A surface that mixes acidic and greasy side chains poses a chemical problem: a binder must cover the hydrocarbon without stranding charges away from water. The site here, made mostly of strands, is such a surface. It belongs to a DUF2283 domain-containing protein, and the binder is a nanobody.

Target sequence: MKVIYDSETDTLTVVFTDTPVAESDEDKPGVILDYDAAGNLVSLEILDASRRVGLPHGIEYQVIPSGVSL

Starting nanobody: QVKLEESGGGLVQAGGSLRLSCAASGRTEDIRSMGWFRQTPGKERELVAAIYLRIGVTHYADSVKGRFTISRDNAKSTVYLQMNSLKPEDTAVYYCAARLYFSDLRYWGPGTQVTVSS

Every structure and effect described here is computed, not measured. Residues are numbered sequentially along each chain, not by an antibody scheme. Mutations are always in the binder, and each round is compared with the running best, initially the starting nanobody.

Does binding go down after R54->Q + R99->Y? Yes, it is predicted to fall. In CDR2, R54 hydrogen-bonds to the backbone of target V21 and A22, while R99 in CDR3 bonds to target T13 and forms a salt bridge with target E45. The variant cannot be placed reliably, so its contacts are unknown. Removing two positive charges beside an acidic surface is a plausible cost, but neither mutation can be blamed alone.

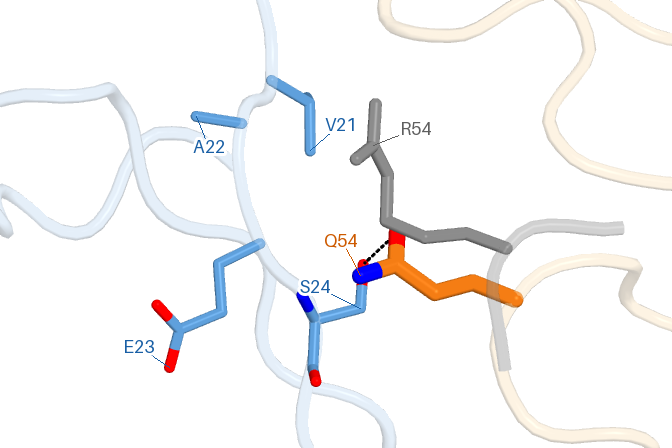
R54->Q near target V21, A22, E23 and S24, with the old side chain gray, the new one orange and target residues blue. Each close-up shows one of several predicted models, with close polar atoms joined by dashes; only those that persist from model to model count as bonds in the text.

Would you expect Y52->P + Y101->W + R106->S to destabilise the complex? Yes, it is likely destabilised. Y52 in CDR2 rests against target I32, E45 and L47. In CDR3, Y101 touches target V21 and R106 pairs with target D6 and E8. No dependable arrangement emerges for the variant. Proline restricts the backbone, tryptophan needs more room and serine has no charge, and any of these could matter.

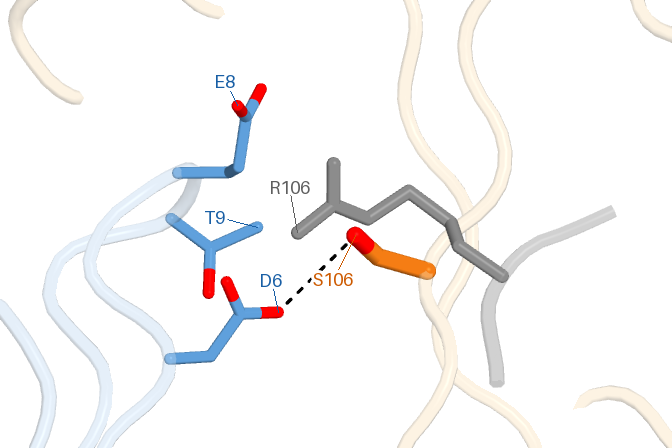
R106->S beside target D6, E8 and T9.

Does Y101->F undermine what the running best does well? No, it keeps pace in the prediction, and is not adopted. Either ring lies against target V21, which suggests the hydroxyl is dispensable.

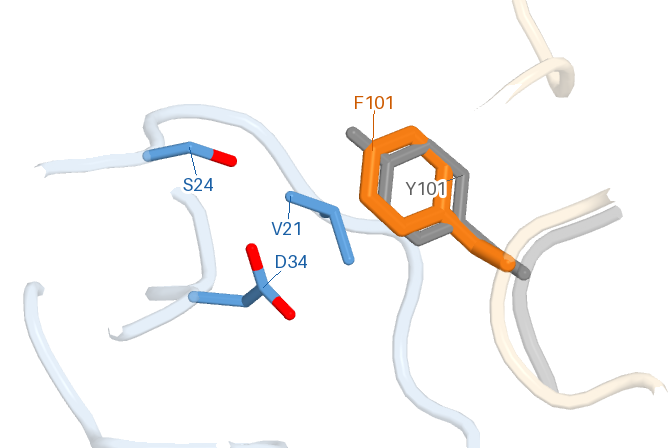
Y101->F beside target V21, S24 and D34.

If the running best acquires H59->Q, which way does binding move? Upward, most likely. This CDR2 histidine only grazes target T9 and D48. Glutamine hydrogen-bonds to the backbone of target T9 and leans on target L47, although binder R99 loses its bond to target T13. The flexible amide probably reaches a partner that the ring cannot. This variant becomes the running best.

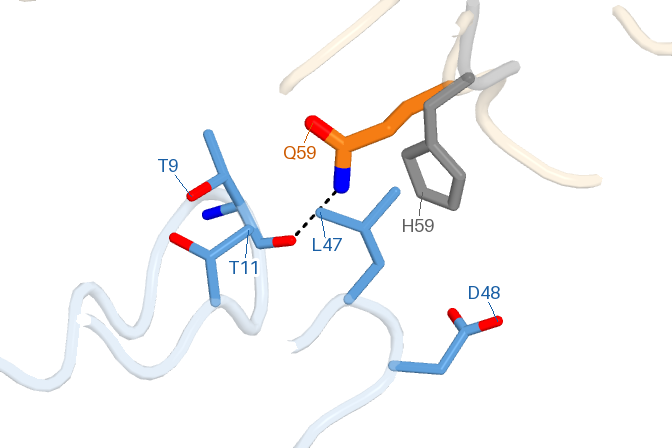
H59->Q beside target T9, T11, L47 and D48.

Good or bad for binding: F102->Y + R106->L? Very bad, by prediction. F102 in CDR3 nestles among target V15, V21, V42 and their neighbours, and R106 bridges target D6 and E8. The variant has no trustworthy placement. A hydroxyl may sit poorly in that largely greasy patch, and leucine cannot pair with acids, but the two effects are not separated.

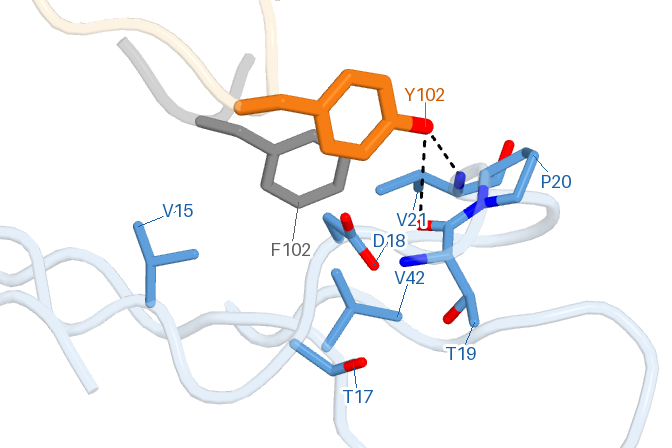
F102->Y among target V15, T17, D18, T19, P20, V21 and V42.

Does binding drop with R32->Y + V57->I? Yes, the computed result is weaker. In CDR1, tyrosine merely lies against target E45, where arginine forms salt bridges with both it and target D34. In CDR2, I57 keeps the valine's contacts with target E26 and I32 and adds target L47, but binder Y52 loses its hold on target E45. The extra greasy contact apparently does not make up for the lost polar ones.

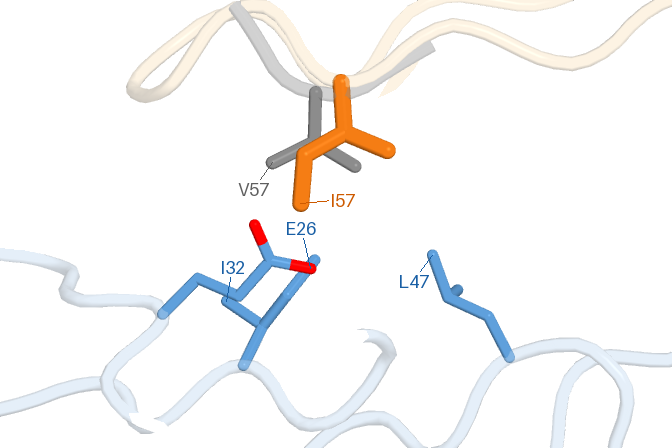
V57->I beside target E26, I32 and L47.

Would I55->V + F102->G destabilise the complex? No, it is likely stabilised. V55 in CDR2 keeps its contacts with target S24 and I32 and adds target D25. G102 gives up all the ring's packing but retains the backbone hydrogen bond to target K2. Binder R32 shifts from target D34 toward T13, and binder Y52 and R99 lose polar links to target E45. These contacts do not readily explain the gain, and neither mutation can claim it alone. Both are carried forward.

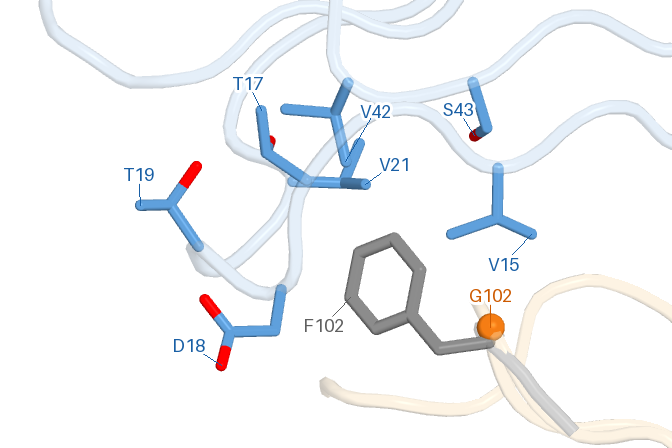
F102->G near target V15, T17, D18, T19, V21, V42 and S43.

Does Q59->R undermine the running best? No, predicted binding holds steady. Arginine keeps the bond to the backbone of target T9, touches target L47 and adds a salt bridge with target D48. Meanwhile binder R99 loses its bridge to target D6, amid other shifts, so gains and losses may cancel. Q59 stays.

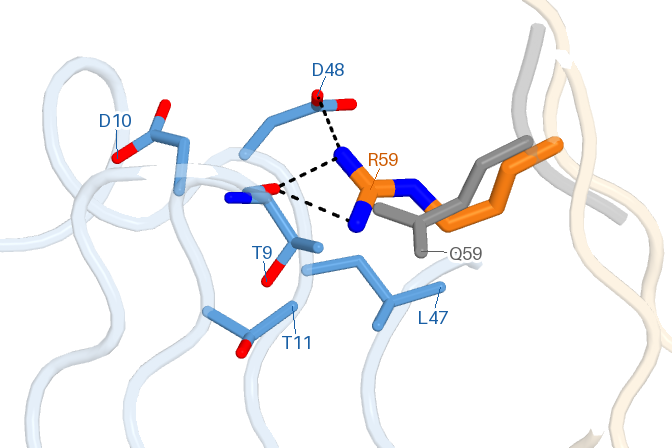
Q59->R beside target T9, D10, T11, L47 and D48.

Suppose the running best acquires R32->M + Y101->F + D104->P: where does binding go? Probably nowhere, and the set is not kept. M32 still lies against target E45 but loses the salt bridge and a bond to target T13. F101 keeps target V21 and D34 while dropping a bond to target S24, and P104 in CDR3 touches target I4 as aspartate does. Binder Y52 and R99 find new bonds to target T11 and T13, perhaps compensating. In this company, at least, the charge at binder position 32 can be spared.

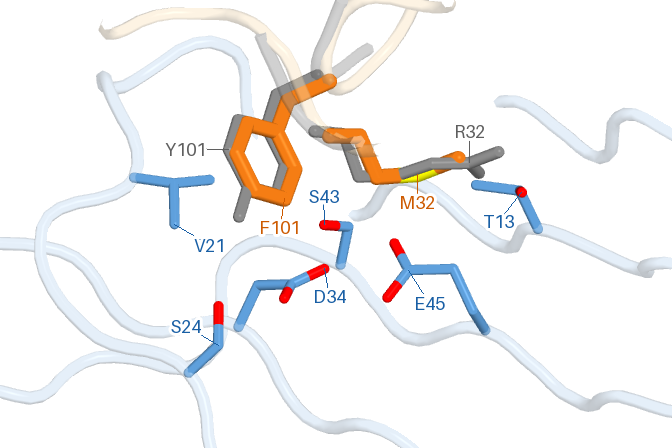
Y101->F and R32->M near target T13, V21, S24, D34, S43 and E45.

Is R32->S + S103->T + R106->L good or bad for binding? Bad, and the predicted loss is large. S103 in CDR3 hardly reaches target I4, but the two arginines engage target E45, D6 and E8. The variant's position is too uncertain to read contacts from. Every variant so far that removes the charge at binder position 106 has fared poorly, which suggests it matters, though other mutations always come along.

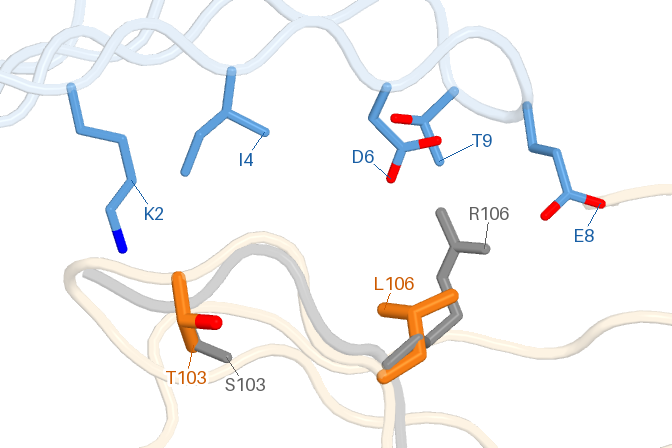
R106->L and S103->T near target K2, I4, D6, E8 and T9, with the variant laid onto the earlier design's pose.

After R32->H + R99->N + Y101->A, does binding go down? Yes, it is expected to. H32 hydrogen-bonds to target E45 in place of a salt bridge. N99 has no lasting contact where arginine pairs with target D6, and A101 only brushes target V21, which the ring covers. All three side chains are shorter, so lost reach and charge probably share the blame.

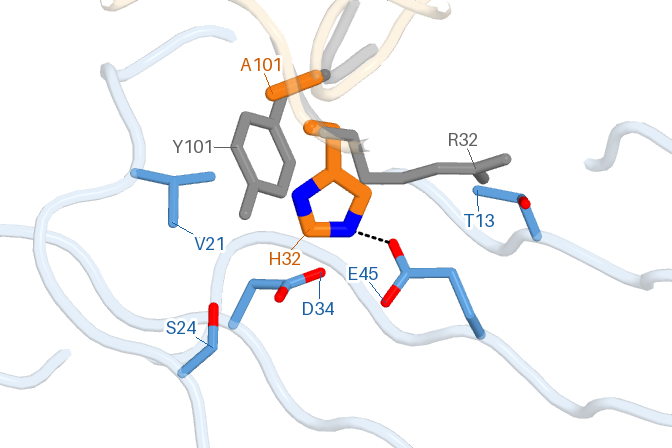
R32->H and Y101->A near target T13, V21, S24, D34 and E45.

Would you expect R54->L + Y101->F + R106->K to destabilise the complex? No, the modelled complex is more stable. L54 gives up the backbone bonds to target V21 and A22 and settles against target E23 and S24. F101 stays on target V21 and D34, and K106 preserves the bridges to target D6 and E8. Binder R32 leaves target T13 for D34 and S43, and binder Y52 regains its bond to target E45. Y101->F was neutral on its own earlier, hinting that the gain comes from the other two or from the combination. All three join the running best.

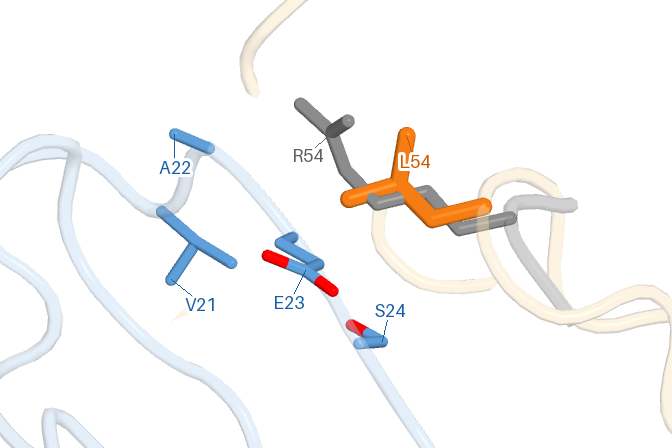
R54->L beside target V21, A22, E23 and S24.

Does D104->V undermine what the running best does well? Yes, the prediction is for weaker binding. Both side chains touch target I4 and nothing else changes, so the contacts do not explain it. Proline was tolerated here alongside other mutations, so an effect on loop shape is a better guess than a need for negative charge.

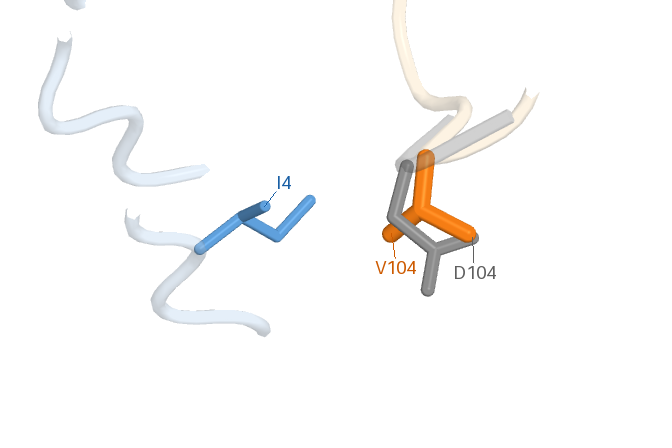
D104->V beside target I4.

If F101->R enters the running best, which direction does binding take? Sharply downward, most likely. Arginine still touches target V21 and gains hydrogen bonds to target S43 and the backbone of target T17, but leaves target D34. Binder R32 loses target S43, and binder R99 loses target D6 and T11. The newcomer seems to disturb the arginines already in place while replacing the ring poorly.

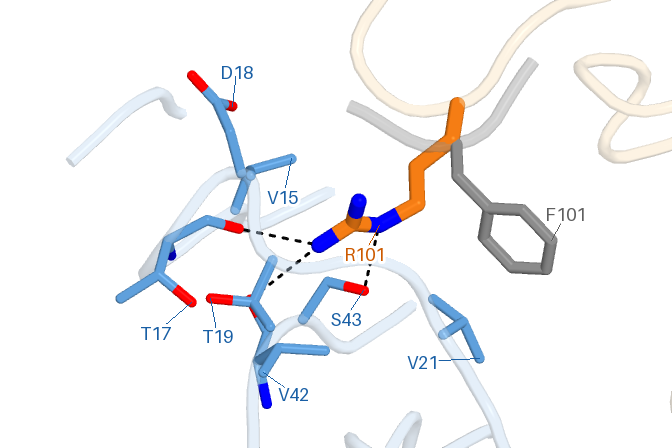
F101->R among target V15, T17, D18, T19, V21, V42 and S43.

Good or bad for binding: F101->Q + S103->Y? Bad, by a wide predicted margin. Q101 bonds to the backbone of target T19 and V21 and touches target P20, but abandons target D34. Y103, like serine, scarcely meets target I4. Binder R32 loses target E45 and S43, and binder L54 loses target S24. Y103 may contribute, but the result again suggests that new hydrogen bonds at binder position 101 do not replace a ring.

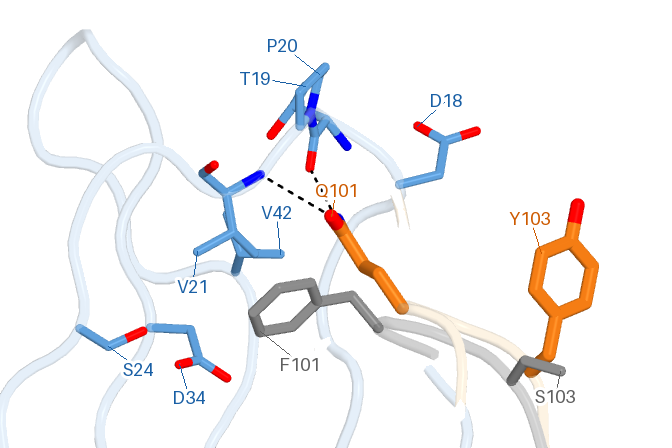
F101->Q and S103->Y near target D18, T19, P20, V21, S24, D34 and V42.

Does binding fall after G102->F? No, it is predicted to stay level, and glycine remains. The restored ring touches target D18 and T19 without recovering its earlier valine contacts, and binder R32 loses target S43. The backbone bond to target K2 survives with either residue and may matter more than the ring.

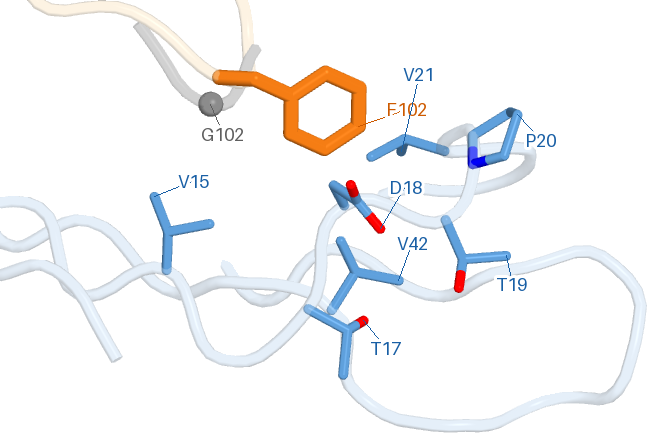
G102->F near target V15, T17, D18, T19, P20, V21 and V42.

Would Y52->T destabilise the complex? Yes, it probably would. Tyrosine covers target I32 and L47 and hydrogen-bonds to target E45, whereas threonine just skims I32. Binder V55 also loses target I32, and binder R99 loses target D6. Threonine has a hydroxyl too, but apparently lacks the reach and breadth to serve greasy and acidic neighbours at once.

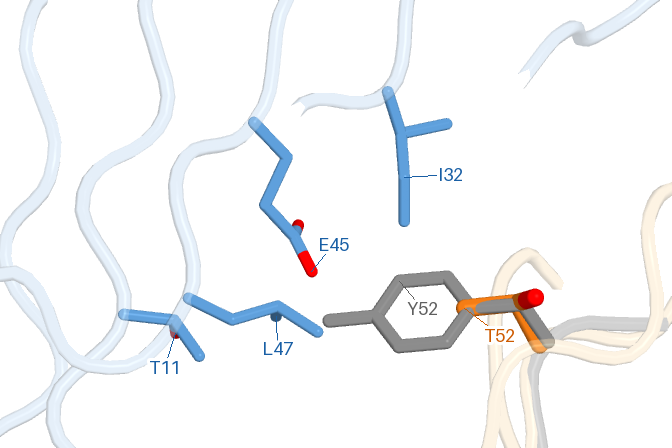
Y52->T beside target T11, I32, E45 and L47.

The best design overall carries R54->L + I55->V + H59->Q + Y101->F + F102->G + R106->K. It is predicted to bind far better than the starting nanobody, with moderate confidence in the modelled interface.

Final nanobody: QVKLEESGGGLVQAGGSLRLSCAASGRTEDIRSMGWFRQTPGKERELVAAIYLLVGVTQYADSVKGRFTISRDNAKSTVYLQMNSLKPEDTAVYYCAARLFGSDLKYWGPGTQVTVSS

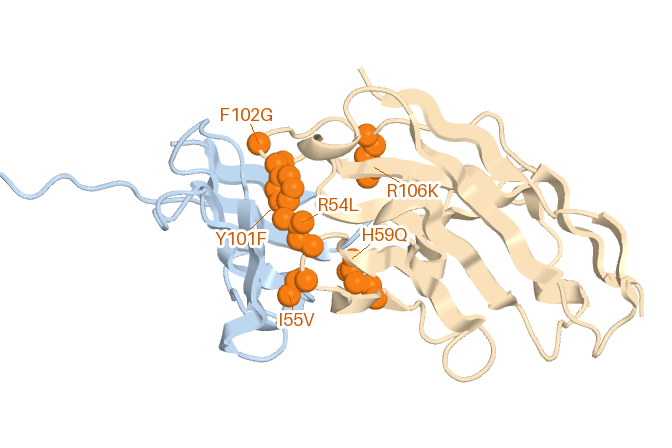
The whole final complex, with the target pale blue, the binder pale orange and side chains that differ from the start as orange spheres.

What, then, does this target want? The predictions favor long, positive side chains facing its acids: binder K106 or R106 at target D6 and E8, R99 at target D6 and E45, and R32 at target D34 and E45. That evidence comes from combined mutations, and methionine is tolerated at position 32 in one of them. They also favor two aromatic rings, Y52 across target I32, E45 and L47, and phenylalanine or tyrosine at position 101 on target V21.

Around these, the preferred design places modest greasy side chains at binder positions 54, 55 and 57, along target E23 to E26 and I32. Glutamine or arginine at position 59 reaches the backbone of target T9, and glycine or phenylalanine at 102 keeps the backbone bond to target K2. The predictions argue against shrinking Y52, trading the ring at 101 for a small or polar side chain, placing valine at 104, or stripping the charge from 99 or 106.